# Designing a nanobody against XisI

The binder in this study covered a mostly helical surface of XisI, a protein from Cyanobacteriota. One helix near the N terminus and another later in the chain presented a mix of charged and hydrophobic side chains.

Target sequence: MDSLDNYYEVIKSILVEYAKLPYAHGKLERKLVIGEDRRNYVLLTVGELKGKRVHSCIVHLEVVGDKIWIHEDGLEDGITDDLLRAGIPQNKIVLGFYLPHIRRYTEFAVN

Starting nanobody (VHH): DVQLVESGGGLVQPGGSLRLSCAASESIDDIELLAWYRQGPGEQRELVAVIVLSGATIYADSVKGRFTISRDNAKNMVYLLMSNLRPEDTAVYYCNRLMGGPWGQGTQVTVSS

The two are predicted to dock like this:
């Protein structure tokens, strides 16, 4: 099975589910941006809250080689459990928001 | 809260076929990812097949070419058609959505001569 195609379907489906969640207040929405090469996935919060513009990254995943790099994960419970539940092995997930020497103390891949 | 109830398991000989059903308590029209999992004796629960709302399907290597996942949104059903069954397919099979939801009781499939 082509791992890039599988990663695309899994990652897109997970992030679409998060993008559907409503905001309680303000004129906020979530936007999912997928790179044309199916390697970068960015979930954004955009809009207005309390009269101020909001534009921020909730999640940034990147497929590098055969692994999924998590560059940003602002979800309350994190995205790693969703990936594991979808069948992505622990050794294929890299916590990119940690510096390399910290990653060795996690249950996930170092690189 | 959607509840998913598995059925259709049973005893079957090697090489046989079986269709598992998963009935949802409410509409599945907007559920992006539905999946079948299985847990063999003394093993961890493992993914078997995934079906995405778009119709795309993903299979574990061990079942590829033998199993077919499908969904019927009008009937709120998910199916797993299993063919050319092997003793190593013996397990309790579970249906669930990716993003939460409790596990059901599952349905036992036993492949034995």
């Amino acid at each position: 099975m082509d791992s890039l195609d599988n990663y695309y379907e899994v990652i897109k489906s997970i992030l679409v589910e998060y993008a559907k969640l409503p905001y309680a207040h303000g004129k906020l929405e979530r936007k999912l941006v997928i790179g044309e090469d199916r390697r970068n996935y960015v979930l954004l919060t955009v809009g207005e809250l309390k009269g101020k513009r909001v534009h921020s990254c909730i999640v940034h995943l990147e497929v590098v080689g055969d692994k999924i790099w998590i560059h940003e994960d602002g979800l309350e419970d994190g995205i790693t459990d969703d990936l594991l539940r979808a069948g992505i092995p622990q050794n294929k997930i890299v916590l990119g928001f940690y510096l390399p020497h910290i990653r060795r103390y996690t249950e996930f891949a170092v690189n | 809260d959607v509840q998913l109830v598995e059925s259709g398991g049973g005893l079957v000989q090697p090489g046989g076929s079986l269709r598992l059903s998963c009935a949802a308590s409410e509409s599945i029209d907007d559920i992006e990812l539905l999946a079948w999992y299985r847990q063999g004796p003394g093993e961890q629960r493992e993914l078997v097949a995934v079906i995405v709302l778009s119709g795309a399907t993903i299979y574990a290597d061990s079942v590829k070419g033998r199993f077919t996942i499908s969904r019927d949104n009008a009937k709120n059903m998910v199916y797993l058609l299993m063919s050319n069954l092997r003793p190593e397919d013996t397990a309790v099979y579970y249906c669930n959505r990716l993003m939460g939801g409790p596990w059901g009781q599952g349905t036992q499939v036993t492949v034995s001569s």

Numbering is sequential along each chain and follows no antibody scheme. Nothing was measured in a lab: every structure and every effect was computed.

At the start, the binder's CDR1 lay against target S13, V16, E17 and K20, and CDR2 met target E9. CDR3 spanned both helices, from target I14 and Y18 to R85 and A86, with help from the framework. Each mutant was made from the best design so far, called the template, and compared with it.

1. Carrying I58F, N96W and G101W, the nanobody was predicted to be a much stronger binder than the starting template. In CDR2, I58 had touched only target E9, whereas the larger F58 also reached M1 and N6. In CDR3, N96 had grazed target R85, and W96 packed against it, as a flat ring can against arginine. W101 found no lasting contact. Added surface at 58 and 96 may explain the gain, but no mutation was tested alone. This mutant became the template.

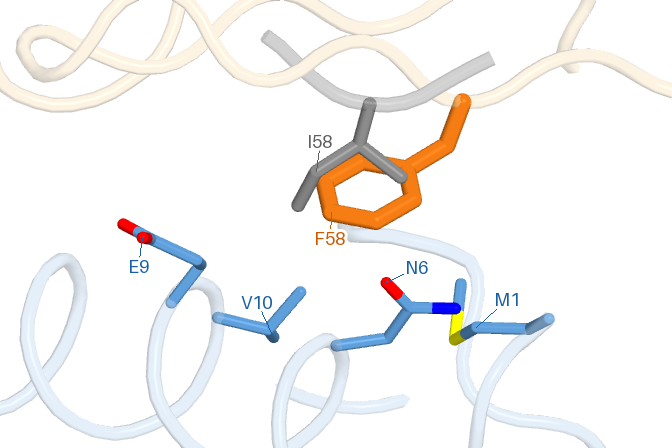
I58F beside target M1, N6, E9 and V10, with the old side chain gray, the new one orange and target residues blue. Only one of the repeated predictions is pictured each time, with dashes for its possible hydrogen bonds; only those that persist from model to model count as bonds in the text.

2. Computed for E32N, F58I and M99F: much weaker binding. The model could not place this mutant reliably, so its new contacts were unknown. In CDR1, E32 had lain along target S13, V16 and E17 and formed a salt bridge with K20, while M99 in CDR3 had rested on target E17 and Y18. Asparagine is shorter than glutamate, and phenylalanine stiffer than methionine, so either could have spoiled the fit. F58I merely restored the starting residue.

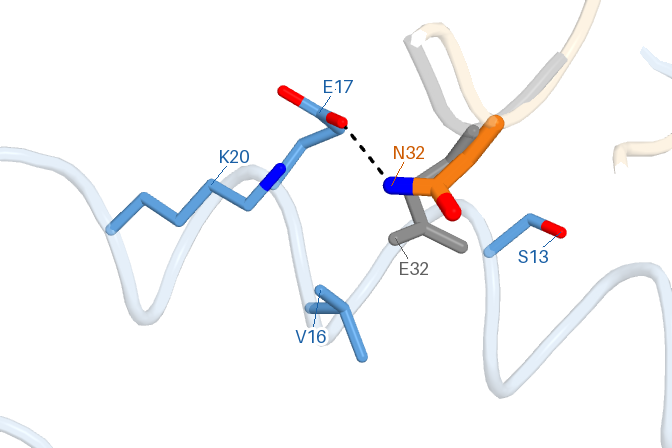
E32N with target S13, V16, E17 and K20.

3. The predicted effect of V52N and M99K on binding was strongly detrimental. V52 in CDR2 had packed against target E9, and M99 against E17 and Y18. Both mutations put polar groups where nonpolar side chains had been. Lysine might have paired with target E17, but no dependable pose emerged to support that idea.

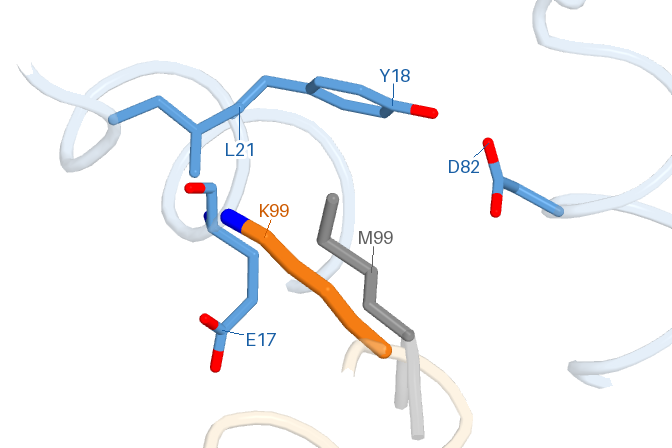
M99K, overlaid on the template's pose, near target E17, Y18, L21 and D82.

4. I31L with F58Y was expected to weaken the complex greatly. Both changes look conservative: I31 in CDR1 had only brushed target E17, and tyrosine adds just a hydroxyl to the ring that met target M1, N6 and E9. Yet the binder's position became uncertain, and the old contacts do not explain so large a loss.

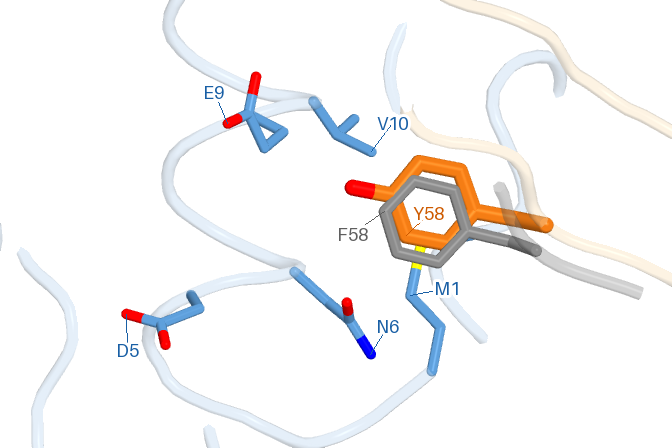
F58Y with target M1, N6, E9 and V10.

5. The D30N, L33V and F58L mutant was modelled as binding far less tightly than the template, with no settled pose. D30 in CDR1 had hydrogen-bonded to target K20 through the backbone, which asparagine could also do, but the mutation removed a negative charge near that lysine. Valine also shortened the side chain on target S13, and leucine replaced the ring at 58. Any of these could have mattered.

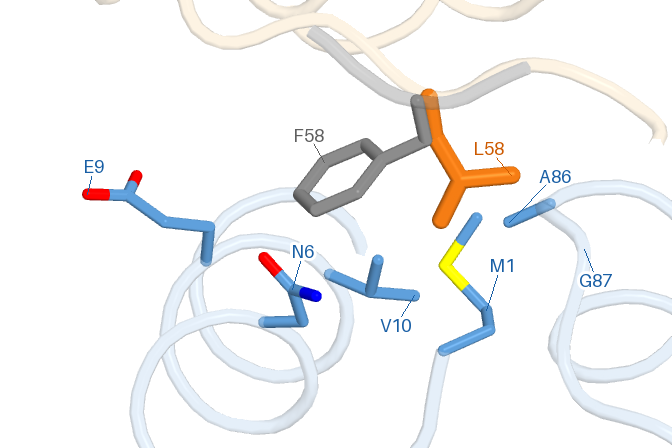
F58L with target M1, N6, E9 and V10.

6. Carrying I31L, F58H and L98M, the nanobody was probably a much weaker binder. L98 in CDR3 had packed on target S13, I14 and E17. Methionine is more flexible than leucine, and histidine more polar than phenylalanine, so packing may have loosened at either site, though no trustworthy structure showed it. Like mutant 4, this one paired I31L with a change at 58, leaving their effects entangled.

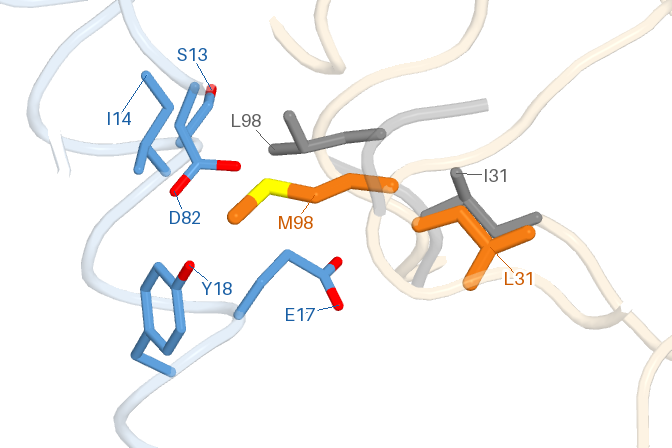
L98M and I31L with target S13, I14, E17, Y18 and D82.

7. Computed for D30L and L33R: far weaker binding, with no clear placement. D30L removed the acid near target K20. L33R replaced a compact hydrophobic contact on target S13 with a long, charged side chain. Both made CDR1 more positive, which may have been unwelcome near target K20 and R85.

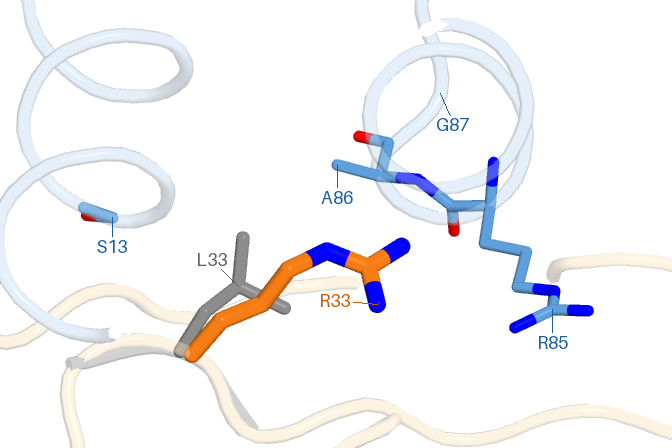
L33R, overlaid on the template's pose, near target S13, R85, A86 and G87.

8. The modelled effect of E32R and F58Y was highly unfavorable. E32R reversed the charge that had paired with target K20, so repulsion was a plausible cause. However, the pose was unresolved, and F58Y had already appeared in a poor mutant, so the loss could not be assigned to arginine.

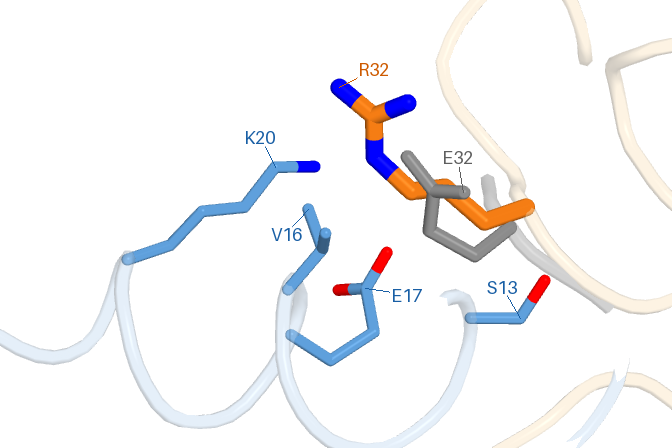
E32R with target S13, V16, E17 and K20.

9. F58R with L98F was expected to strengthen the complex. R58 gave up the ring's contacts with target M1 and E9, but packed on V10, G87 and I88 and hydrogen-bonded to N6 and the G87 backbone. Arginine suits such a site because it has both a hydrocarbon stem and a polar tip. F98 kept target I14 and E17 and traded S13 for D82. Both residues thus linked the two helical regions, a possible source of the gain. Binder L33 and V50 also settled on target A86, while E32 lost its salt bridge. This mutant became the template.

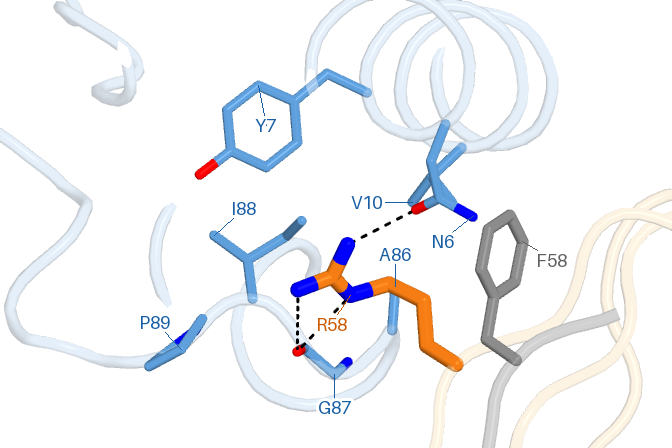
F58R with target N6, V10, G87 and I88.

10. The complex with the V50W, R58T and R97H mutant was predicted to be far less stable than the template's, and its geometry was uncertain. Tryptophan may have been too bulky where V50 in CDR2 met target A86. Threonine has much less reach than R58, and the mostly neutral histidine was unlikely to keep the salt bridge between R97 in CDR3 and target E17.

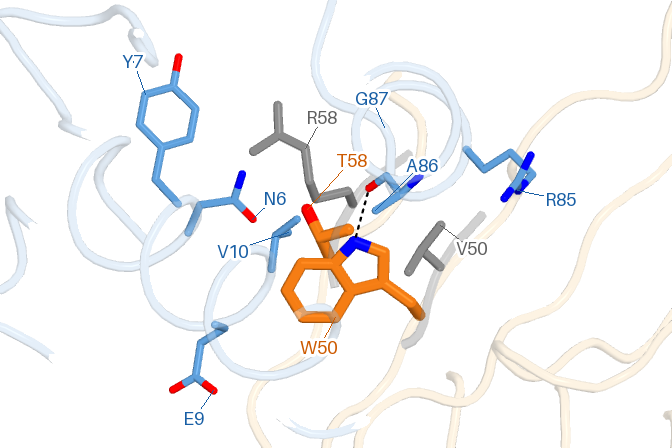
R58T and V50W with target N6, V10, A86 and G87.

11. Carrying E32L and V52T, the nanobody was likely a far weaker binder, and it could not be positioned with confidence. Leucine removed the side chain that hydrogen-bonded to target S13. Threonine kept valine's shape but placed a hydroxyl where V52 now packed on target E9, V10 and S13. Burying an unpartnered hydroxyl can be costly, although this pair alone could not show which mutation mattered.

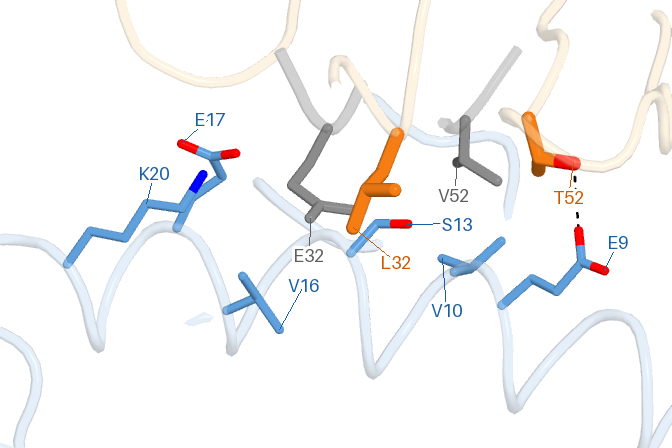
E32L and V52T with target E9, V10, S13, V16 and E17.

12. Computed for E32D, V52T and M99F: much weaker binding, without a credible pose. Aspartate kept the charge at 32 but offered less length to lay along target S13, V16 and E17. V52T again added polarity near target V10, and M99F put a rigid ring where methionine had fitted among target E17, Y18 and L21.

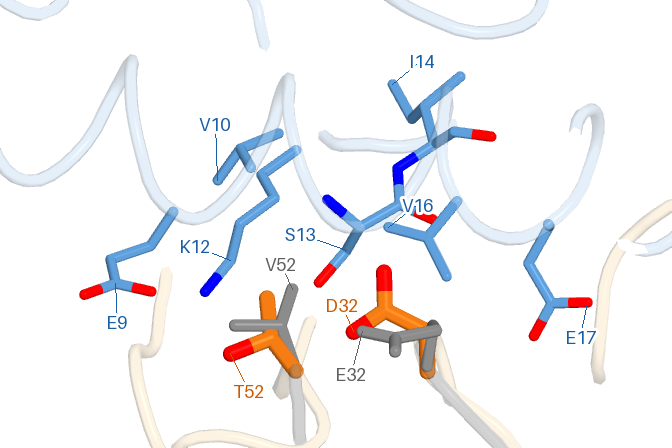
E32D and V52T, overlaid on the template's pose, near target E9, V10, S13, V16 and E17.

13. The predicted effect of E32L, L53D and R58I was favorable. L32 lost the hydrogen bond to target S13 but still packed on S13, V16 and E17 and kept the backbone bond to E17, suggesting that charge was dispensable here. D53 in CDR2, like L53, hardly touched target S13. I58 gave up arginine's hydrogen bonds and packed on target D2, Y7, V10 and G87, while binder A56 gained target N6 and Y59 made a backbone bond to target D2. The starting I58 had touched only E9, so the same residue now sat in a different setting. The tolerance of E32L also cast suspicion on V52T in mutant 11. This mutant became the template.

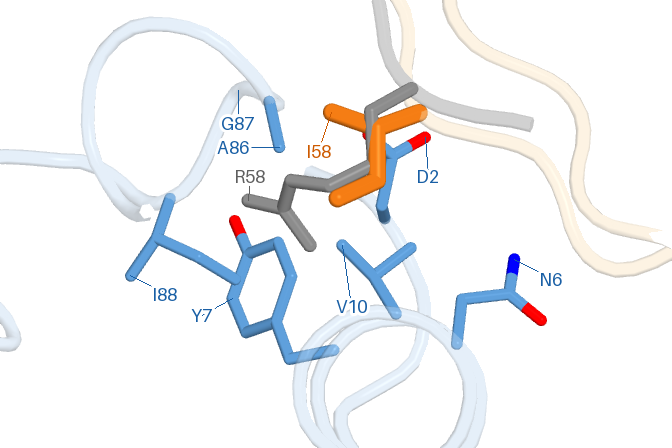
R58I with target D2, Y7, V10 and G87.

14. I31N, A56N and Y59R were expected to weaken the complex severely, and left no reliable pose. The small A56 had lain against target N6 and E9, where asparagine may have lacked room. Y59 had bonded to target D2 through the backbone and I31 had only skimmed target E17, so their contacts say little about the loss.

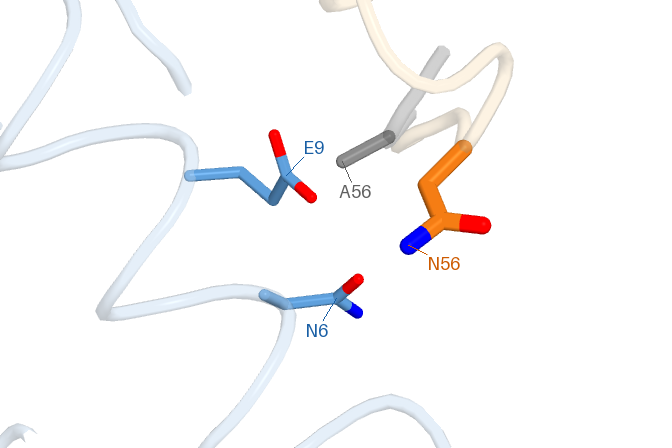
A56N with target N6 and E9.

15. The L32N, W96Q and F98H mutant was computed to bind much less tightly than the template. All three mutations made packing residues more polar: L32 beside target V16, W96 on R85, and F98 on I14, E17 and D82. Lost hydrophobic surface was a reasonable explanation, though the new arrangement could not be determined.

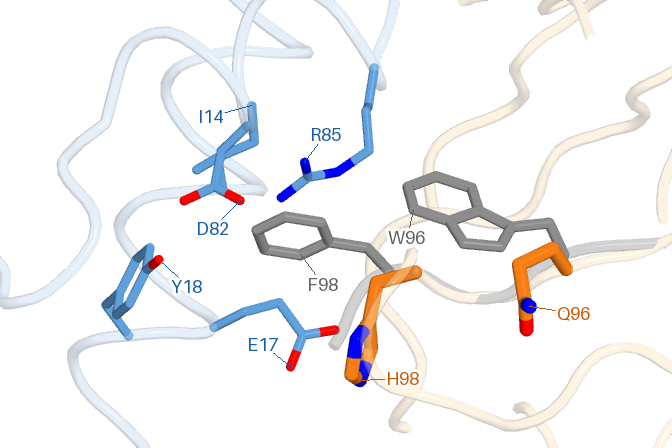
F98H and W96Q, overlaid on the template's pose, near target I14, E17, D82 and R85.

16. Carrying L32R and F98L, the nanobody was probably a much weaker binder, with no convincing placement. Arginine again brought positive charge near target K20. Leucine at 98 had served in earlier templates, but reverting to it may have sacrificed the ring's contact with target D82.

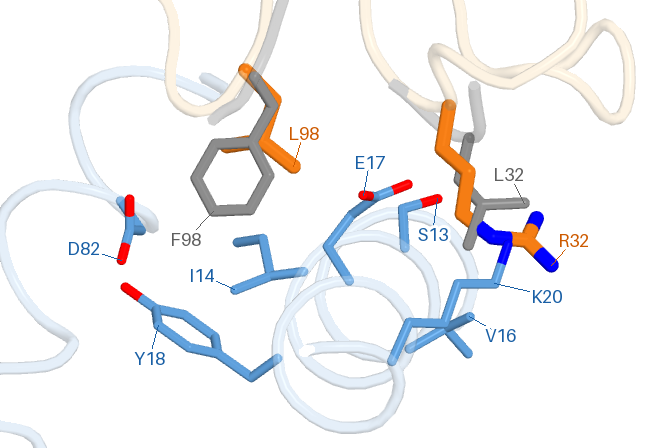
L32R and F98L with target I14, V16, E17, K20 and D82.

17. Computed for I58N and F98Y: far weaker binding. Asparagine put an amide where I58 had packed on target Y7 and V10, and tyrosine added a hydroxyl to the ring lying against target I14 and D82. Either polar group may have been hard to accommodate, but the pose was too uncertain to tell.

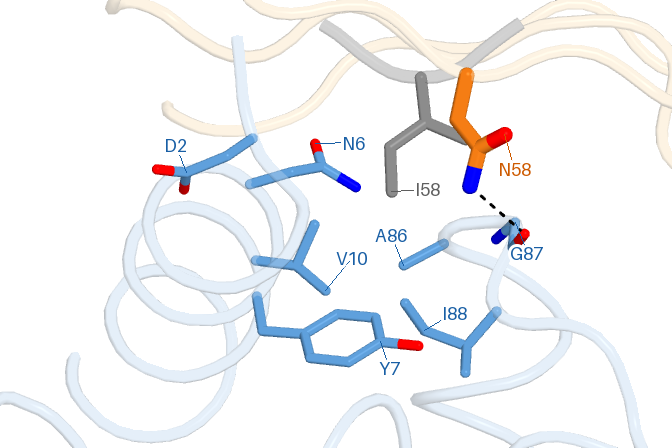
I58N with target D2, Y7, V10 and G87.

18. The modelled effect of L32K, V52Y and T57A was strongly detrimental, and the binder found no definite position. Lysine was another positive residue near target K20, and tyrosine may have overfilled valine's place against target E9, V10 and S13. T57 in CDR2 had bonded to target N6 through the backbone, which alanine could in principle preserve.

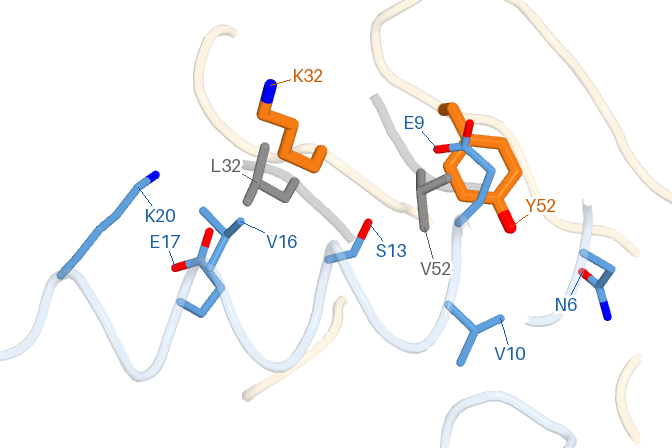
L32K and V52Y with target E9, V10, S13, V16 and K20.

The best design was mutant 13, with a confidently modelled interface and much stronger predicted binding than the start. It carried E32L, L53D, N96W, L98F and G101W, with position 58 back at isoleucine.

Final sequence: DVQLVESGGGLVQPGGSLRLSCAASESIDDILLLAWYRQGPGEQRELVAVIVDSGATIYADSVKGRFTISRDNAKNMVYLLMSNLRPEDTAVYYCWRFMGWPWGQGTQVTVSS

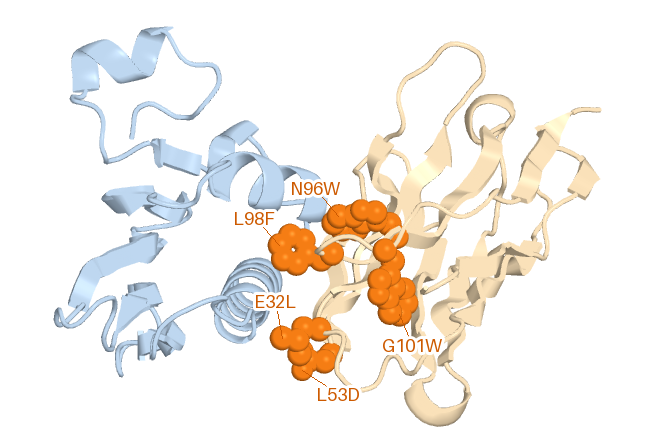
The final complex, with the target pale blue, the binder pale orange and side chains that differ from the start as orange spheres.

Because mutations always came in groups, preferences at single positions remain inferences. On this target, the predictions favored mostly hydrophobic side chains of well-matched size. In CDR3, that meant W96 on target R85, F98 between target I14 and D82, and M99 by target Y18 and L21, with R97 forming a salt bridge to target E17. In CDR1, they favored leucine or glutamate at 32 along target V16, L33 on target A86, and D30 near target K20. In CDR2, they favored small residues at 50, 52 and 56, and backbone bonds from 57 and 59 to target N6 and D2. Position 58 accepted isoleucine, phenylalanine or arginine depending on its neighbors, with isoleucine against target Y7 and V10 in the best design.

The predictions argued against positive charge at 32 and 33, shorter polar residues at 32, bulky rings at 50, 52 and 99, and polar replacements at 52, 96, 98 and 99.